# Side-chain recognition between a minibinder and a bacterial NAD(P)H-flavin reductase

The target is a bacterial NAD(P)H-flavin reductase.

Target sequence: MTISGPFGEFFAKETDAEMVFIGGGAGMAPMRSHIFDQLKRLHSTRKISFWYGARSLREMFYDEEFEQLARDNPNFTFHVALSDPLPEDNWTGHTGFIHNVLYENYLRDHPAPEDCEFYMCGPPVMNAAVIKMLKDLGVEDENILLDDFGG

Starting binder sequence: SLSPRFQAFADRLIRILEANAGDPKVKKAAEIARFFLEKFNPSDDDVRDMIDYFAQFLPGLEEVNELAREAHQ

Structure prediction before any mutation:
């Protein structure tokens, strides 16, 4: 087990800070586990958002559960970005890669992104793109938490 | 660490992206690729996945598509 840096073990901090979860690919299942733990077991009142990137709707799982979770929990929102929607998806939501969508639609105008906690799990390149964007915004390593699911 | 073969694929990806960095989207891709290679200590499989990712992200850049095909051989 490595203790060095924020890219090691995934720890949900016990603070009042806003939590921003970012997922992609196989990272959906770990993210679901962590988010449901916060909202259903711990009944967290922190501001929580989940930003999930997929190529198309064919790759989506649990989207209905997250939509219901957002309806049931005013402090929670769920956001999907498709990088390569298929014609049959009839997609009118966010398009592009999740790091760009998150920045352009939320973090660019956020009053204090450096005070948020970021929890991510997904393909290594997605994680890298998100982390680079966060560091460019001044987010400290201690607030960037990576779930190394494949490790 | 990377095998010599996949180190060569990574180097070639960087050359392709930087040669086409007149397009801002490609320039950003090059920055992400360098950050990934430098900070994540990727495996051969990770490099293959990165090339596939950029082939999808930059579909008009045929040189990356060719590289992706070679990385799967």
């Amino acid at each position: 087990m490595t203790i060095s840096g924020p890219f090691g073990e995934f720890f949900a901090k016990e603070t009042d800070a806003e939590m921003v979860f970012i997922g992609g690919g196989a990272g959906m299942a770990p993210m679901r586990s962590h988010i449901f733990d916060q909202l259903k077991r711990l009944h967290s009142t922190r501001k929580i958002s989940f930003w999930y990137g997929a190529r198309s709707l064919r790759e989506m799982f649990y989207d209905e559960e997250f939509e219901q979770l957002a309806r049931d929990n005013p402090n929670f929102t769920f956001h999907v970005a498709l990088s390569d929607p298929l014609p049959e998806d009839n997609w009118t939501g966010h398009t592009g890669f999740i790091h760009n969508v998150l920045y352009e639609n939320y973090l660019r105008d956020h009053p204090a992104p450096e005070d948020c906690e970021f929890y991510m799990c997904g393909p290594p390149v997605m994680n890298a793109a998100v982390i680079k964007m966060l560091k460019d915004l001044g987010v400290e390593d201690e607030n960037i938490l990576l779930d190394d699911f494949g490790g | 660490s990377l095998s010599p073969r996949f180190q060569a694929f990574a180097d070639r990806l960087i050359r392709i992206l930087e040669a086409n960095a007149g397009d801002p989207k490609v320039k950003k891709a090059a920055e992400i690729a360098r950050f990934f290679l430098e900070k994540f200590n990727p495996s051969d499989d990770d490099v293959r996945d990165m090339i596939d990712y950029f082939a999808q992200f930059l579909p008009g850049l045929e040189e990356v598509n060719e590289l992706a095909r070679e990385a799967h051989q």

All structures and binding changes described here are computed predictions, not experimental observations.

## 1. M50W and Y53F

The starting design serves as the current lead. In its third helix, M50 rests against target V125, and Y53 against target F97 and V125. Introduced into the binder, M50W and Y53F give a predicted affinity that is compromised.

The variant has no reliable bound position. Tryptophan may crowd V125, or the tyrosine hydroxyl may be missed, but the paired swaps cannot be separated.

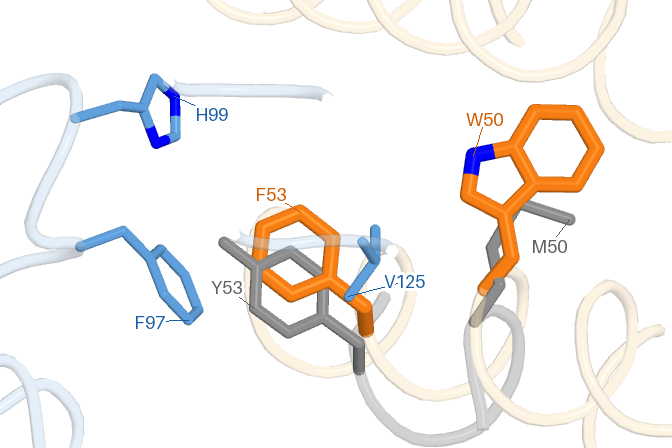
Binder swaps M50W and Y53F beside target F97, H99 and V125, with old side chains gray, new ones orange and target residues blue. Each close-up shows one of several predicted models, with close polar atoms joined by dashes; the description keeps to bonds found in a majority of the models.

## 2. M50R and Y53E

The same binder residues, which cover target V125 and F97, now become charged. Given M50R and Y53E, the variant is expected to fall short of the current lead in binding the target.

Its placement is uncertain. Charged groups give up water reluctantly, and these nonpolar target side chains probably offer little in return.

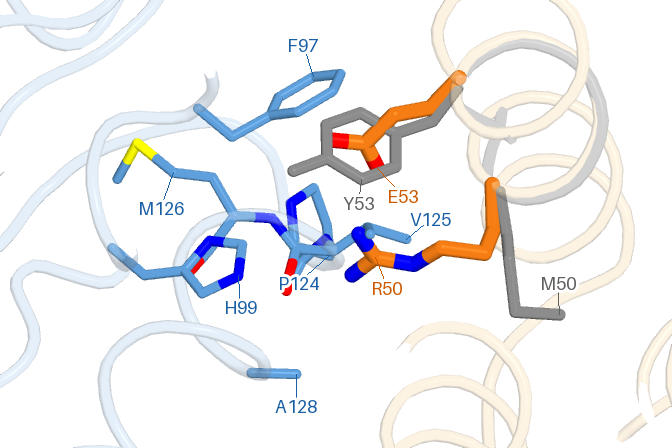
M50R and Y53E near target F97, H99 and V125, with the variant overlaid on the earlier pose.

## 3. F36V and Q56E

Binder F36, in the second helix, contacts target P124, V125 and A128, while Q56, in the third, only grazes target R55. According to the prediction, the variant with F36V and Q56E binds far better than the current lead, and both swaps are carried forward.

V36 keeps P124 and V125. E56 hydrogen-bonds to target S83 and leans on F97, although it lies near the like charge of D84. Binder F40 gains target P124 and L146, and binder D46 also reaches P124. The smaller valine may let its neighbors settle closer, but either swap could account for the gain.

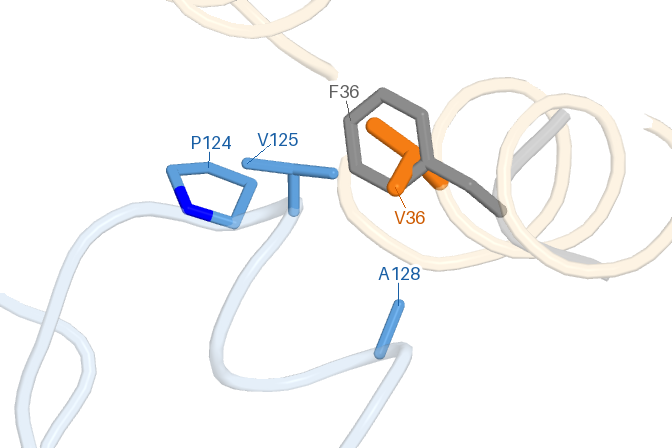
F36V beside target P124, V125 and A128.

## 4. F40D and M50S

Binder F40 extends from a loop to target P124, N127, A128 and L146, and M50 meets target V125. The variant with F40D and M50S is compared with the current lead, and its predicted binding is judged far worse.

No dependable complex emerges. Trading two large hydrophobic groups for short polar ones probably removes much of the buried surface.

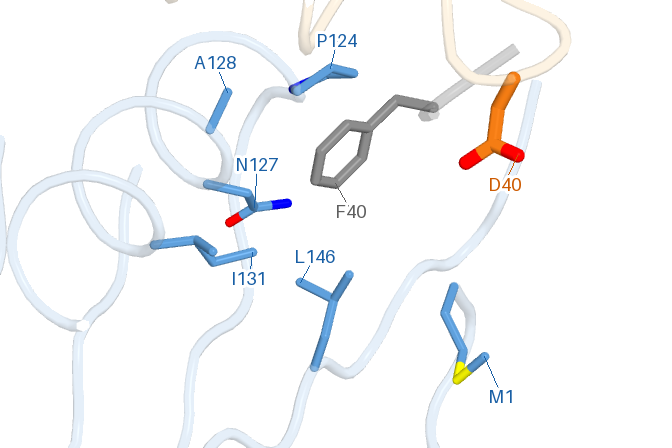
F40D superimposed on the earlier pose, among target P124, N127, A128 and L146.

## 5. Y53I

In the current lead, binder Y53 lies against target F97 and V125 and hydrogen-bonds to H99. The model estimates that Y53I greatly diminishes binding.

The new contacts are unresolved, but this single swap suggests that hydrophobicity alone is insufficient here. Isoleucine lacks both the broad ring and the polar tip that reaches H99.

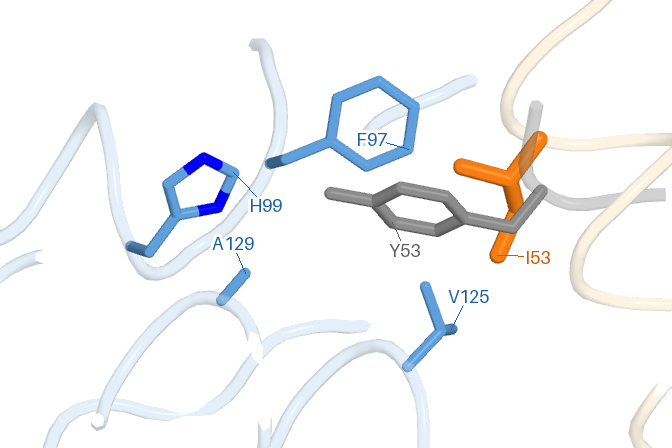
Y53I with target F97, H99, V125 and A129.

## 6. D46L and Y53A

Binder D46, in the third helix, touches target P124, while Y53 spans target F97, H99 and V125. The variant with D46L and Y53A is predicted to show much weaker binding than the current lead.

It cannot be placed with confidence. Losing the ring at 53 could be explanation enough, given round 5, so the effect of leucine remains unknown.

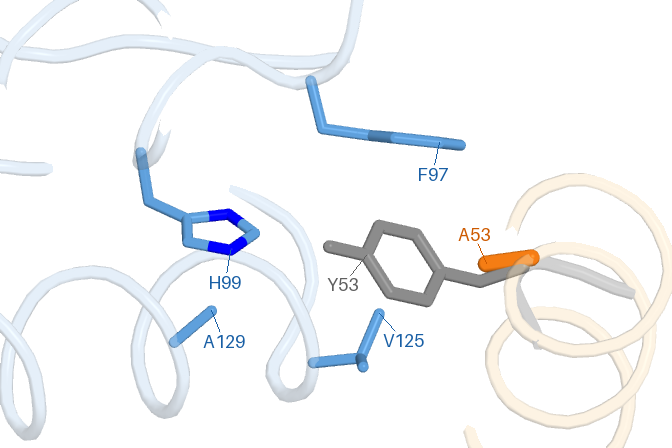
Y53A overlaid on the earlier pose, near target F97, H99, V125 and A129.

## 7. E31D and F35P

In the binder's second helix, E31 brushes target K132, and F35 covers target A128, I131 and K132. Introduced together, E31D and F35P severely compromise the computed affinity.

The bound geometry is undetermined. Proline is the likelier cause, since it removes the ring and breaks a helical backbone hydrogen bond, although E31D may contribute.

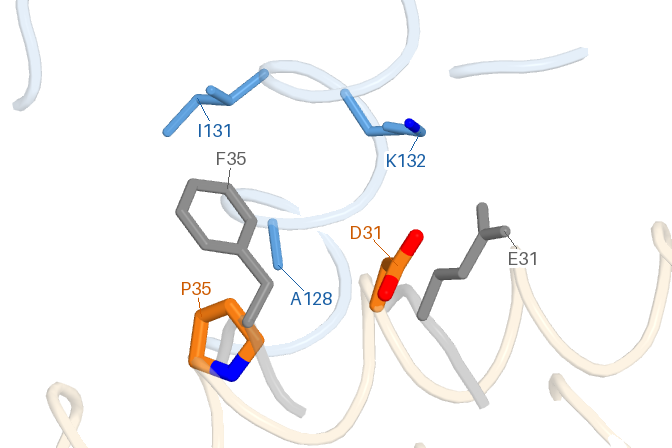
E31D and F35P beside target A128, I131 and K132.

## 8. F35Q and Y53V

This round replaces two binder rings: F35, on target A128, I131 and K132, and Y53, on target F97, H99 and V125. Given F35Q and Y53V, binding is expected to fall short of the current lead's.

The binder shifts. Q35 moves to target P124, and V53 keeps F97 and V125 without the bond to H99. Binder D45 and D46 form salt bridges with target R55, while binder I32, V36 and F40 lose target A129, V125 and N127, respectively. The new ion pairs apparently cannot repay the lost packing.

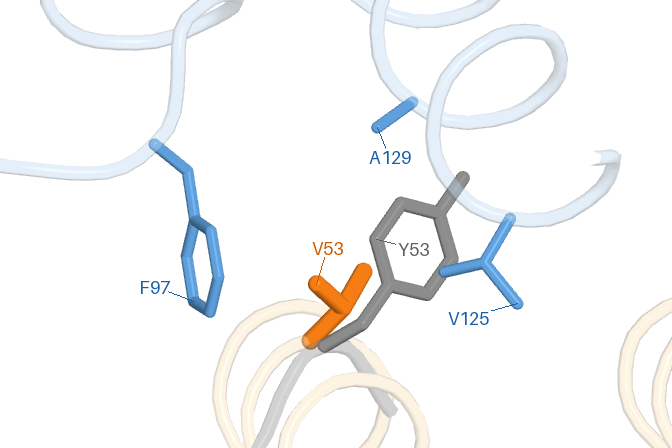
Y53V near target F97, V125 and A129, with the old binder overlaid on the new pose.

## 9. E56L

Binder E56 hydrogen-bonds to target S83 and touches F97, with its carboxylate close to D84. According to the prediction, the E56L variant binds better than the current lead, which it replaces.

L56 nestles against target S83, D84 and F97. Relief from charge repulsion, together with nonpolar contact, plausibly outweighs the lost hydrogen bond.

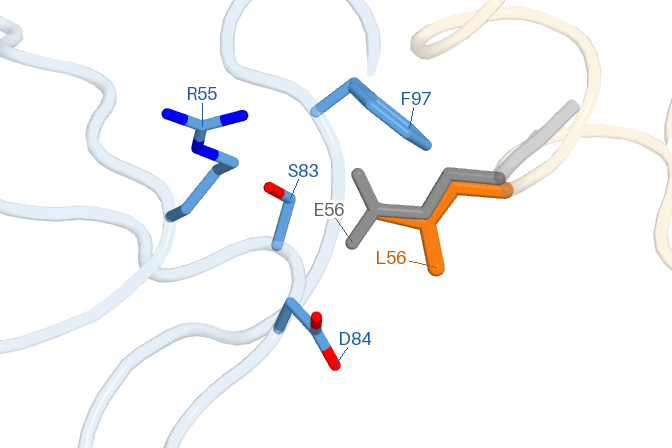
E56L among target R55, S83, D84 and F97.

## 10. D46F

Binder D46 sits against target P124. Set against the current lead, the D46F variant is judged far worse in modelled binding.

No trustworthy arrangement is found, so contacts cannot explain the loss. The ring may be too bulky for the space beside P124, or the carboxylate may have a role that packing does not reveal.

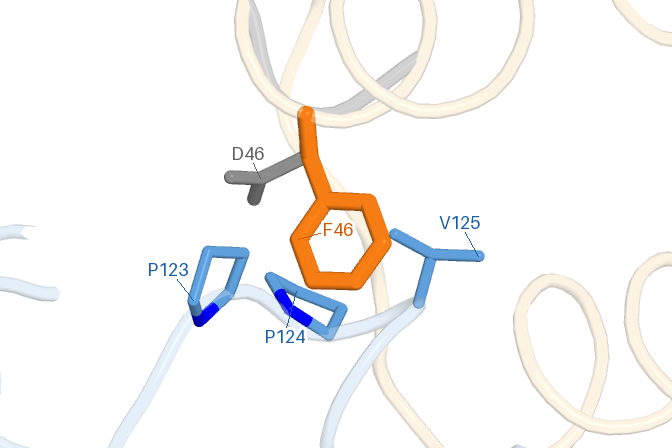
D46F superimposed on the earlier pose, beside target P123, P124 and V125.

## 11. F35Y and F40A

Binder F35 now contacts target A128 and I131, while F40 still meets target P124, N127, A128 and L146. The model estimates that F35Y and F40A sharply diminish binding.

The variant's position is unclear. Alanine probably leaves the site of the F40 ring empty, though the added hydroxyl at 35 could also carry a cost.

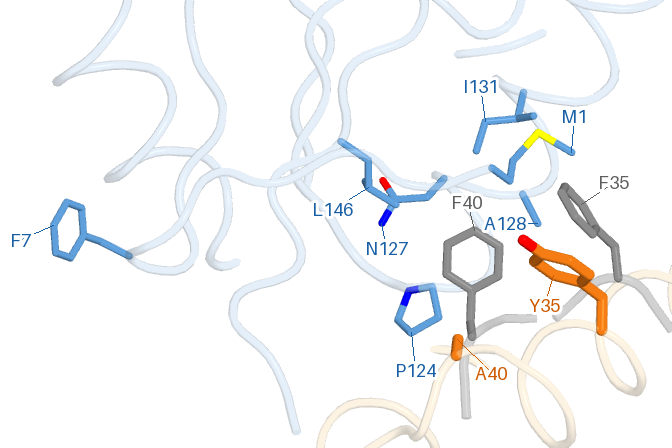
F35Y and F40A with target P124, N127, A128, I131 and L146.

## 12. E31L and F40Y

Binder E31 makes only glancing contact with target K132, whereas F40 is lodged among target P124, N127, A128 and L146. With E31L and F40Y, the variant is predicted to show far weaker binding than the current lead.

No convincing complex results. The site around F40 may lack room or a partner for a hydroxyl. Alternatively, E31L may remove a useful attraction to K132.

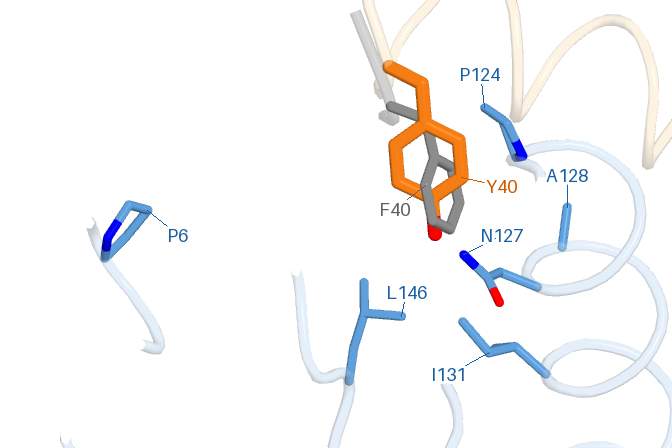
F40Y among target P124, N127, A128 and L146.

## 13. F35R

Binder F35 rests on A128 and I131 of a target helix. Introduced alone, F35R gives a predicted affinity that is badly compromised.

Where the arginine ends up is uncertain. Its charged tip is probably a poor match for two hydrocarbon side chains, and nearby target K132 may repel it.

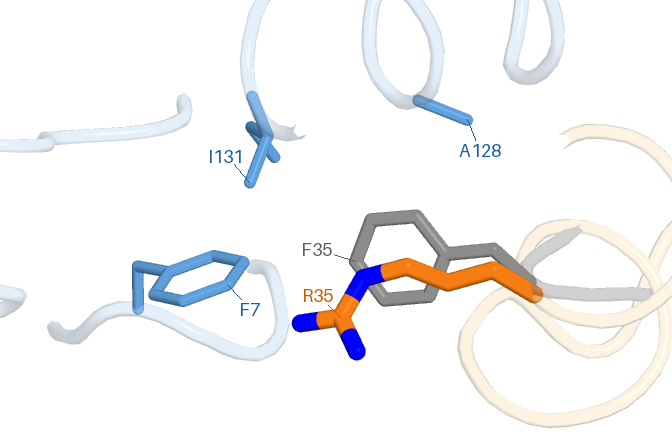
F35R overlaid on the earlier pose, near target F7, A128 and I131.

## 14. V36M and F57A

Binder V36 touches target P124 and V125, and F57, in the third helix, touches target F97. Given V36M and F57A, the variant is expected to roughly equal the current lead in binding, and neither swap is kept.

M36 retains P124 and exchanges V125 for A128, A57 still reaches F97, and binder I32 gains target K132. The ring at 57 may be dispensable, unless the two swaps offset each other.

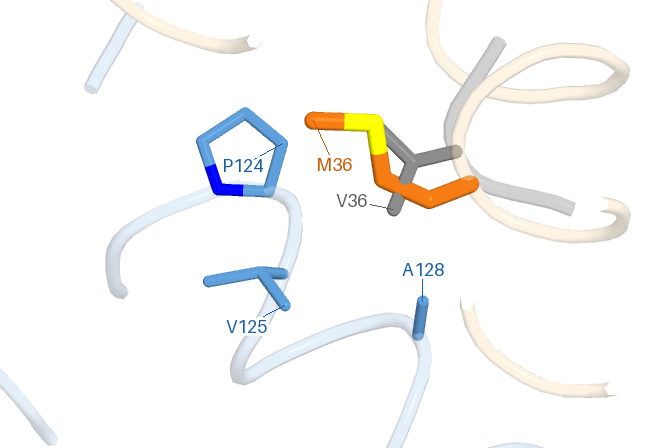
V36M beside target P124, V125 and A128.

## 15. V36M and L56I

The swap at binder V36, next to target P124 and V125, is now paired with one at L56, which contacts target S83, D84 and F97. According to the prediction, the variant with V36M and L56I binds worse than the current lead.

Binder M36 and I32 behave as in round 14, but I56 retains only F97. This points toward L56I, whose branch near the backbone may keep it from reaching S83 and D84.

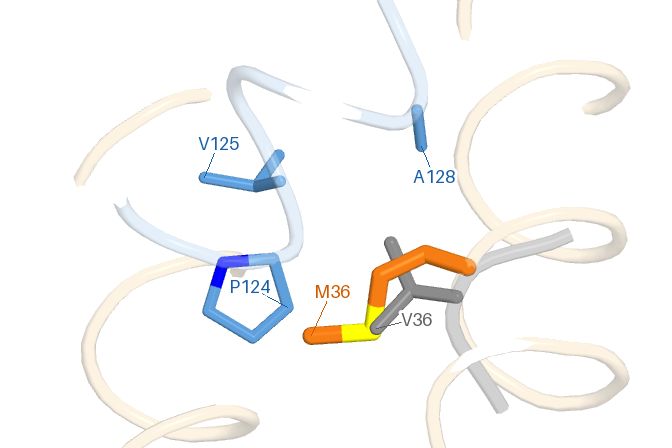
V36M with target P124, V125 and A128.

## 16. F35M and M50W

Binder F35 lies on target A128 and I131, and M50 on target V125. Compared with the current lead, the variant with F35M and M50W is judged far worse in computed binding.

Its contacts cannot be assigned reliably. Tryptophan at 50 also features in the setback of round 1, which suggests crowding, but flexible methionine may be a poor substitute for the ring at 35 as well.

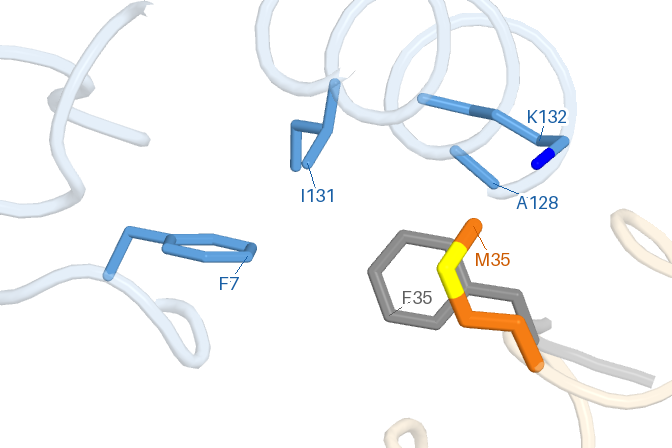
F35M superimposed on the earlier pose, near target A128, I131 and K132.

## 17. D49E and Y53W

In the binder's third helix, D49 has no lasting contact with the target, while Y53 engages target F97, H99 and V125. The model estimates that D49E and Y53W boost binding, and the variant becomes the current lead.

The longer E49 reaches target P123. W53 keeps F97 and V125, replaces the hydrogen bond to H99 with packing, and adds target A129. A broader ring probably covers this surface more fully, though neither swap is tested alone.

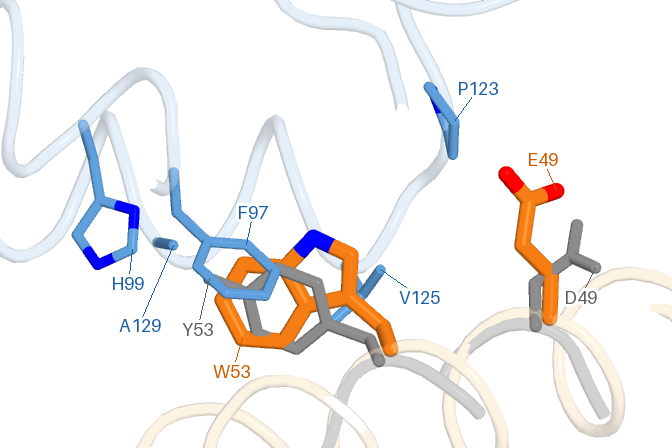
D49E and Y53W with target F97, H99, P123, V125 and A129.

## 18. V36F and F40D

Binder V36 adjoins target P124 and V125, and F40 contacts target P124, N127, A128 and L146. The variant with V36F and F40D is predicted to show much weaker binding than the current lead.

It finds no well-defined position. As in round 4, aspartate probably suits this largely nonpolar site poorly, and restoring the ring at 36 does not rescue the design.

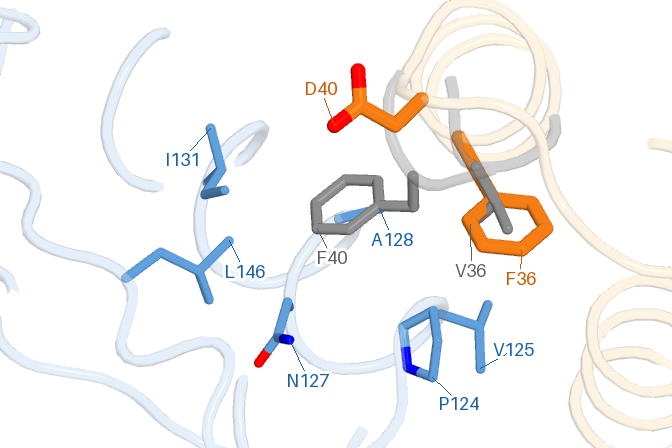
V36F and F40D among target P124, V125, N127, A128 and L146.

## What the target wants from a binder

The best design in the series is that of round 17. It differs from the start by F36V, D49E, Y53W and Q56L, and is predicted to bind far better, with a confidently modelled interface.

Final binder sequence: SLSPRFQAFADRLIRILEANAGDPKVKKAAEIARFVLEKFNPSDDDVREMIDWFALFLPGLEEVNELAREAHQ

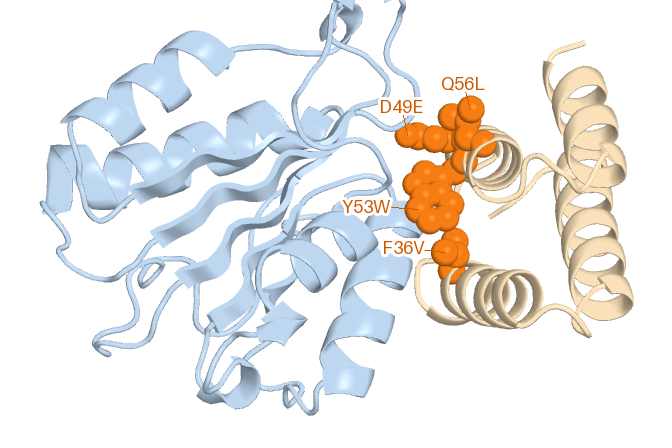
The whole final complex, with the target pale blue, the binder pale orange and side chains that differ from the start as orange spheres.

The predictions favor a hydrophobic face fitted to the target helix from P124 to K132 and to neighboring F97. Three binder rings appear to carry it: F35 on target A128, I131 and K132; F40 on P124, N127, A128 and L146; and W53 on F97, H99, V125 and A129. Binder I32, V36, M50 and F54 fill in around them, with moderately sized side chains apparently preferred at 36 and 50.

At the edges, the predictions favor leucine at binder position 56, which contacts target R55 and D84 in the final complex. They also favor keeping binder D46 beside target P124, and accommodate E49 beside target P123. Binder position 57 seems more forgiving.

They disfavor isoleucine at 53, arginine at 35, phenylalanine at 46 and, relative to leucine, glutamate at 56. Paired swaps argue, less directly, against replacing binder F40 or M50, putting proline in the second helix, or placing isoleucine at 56.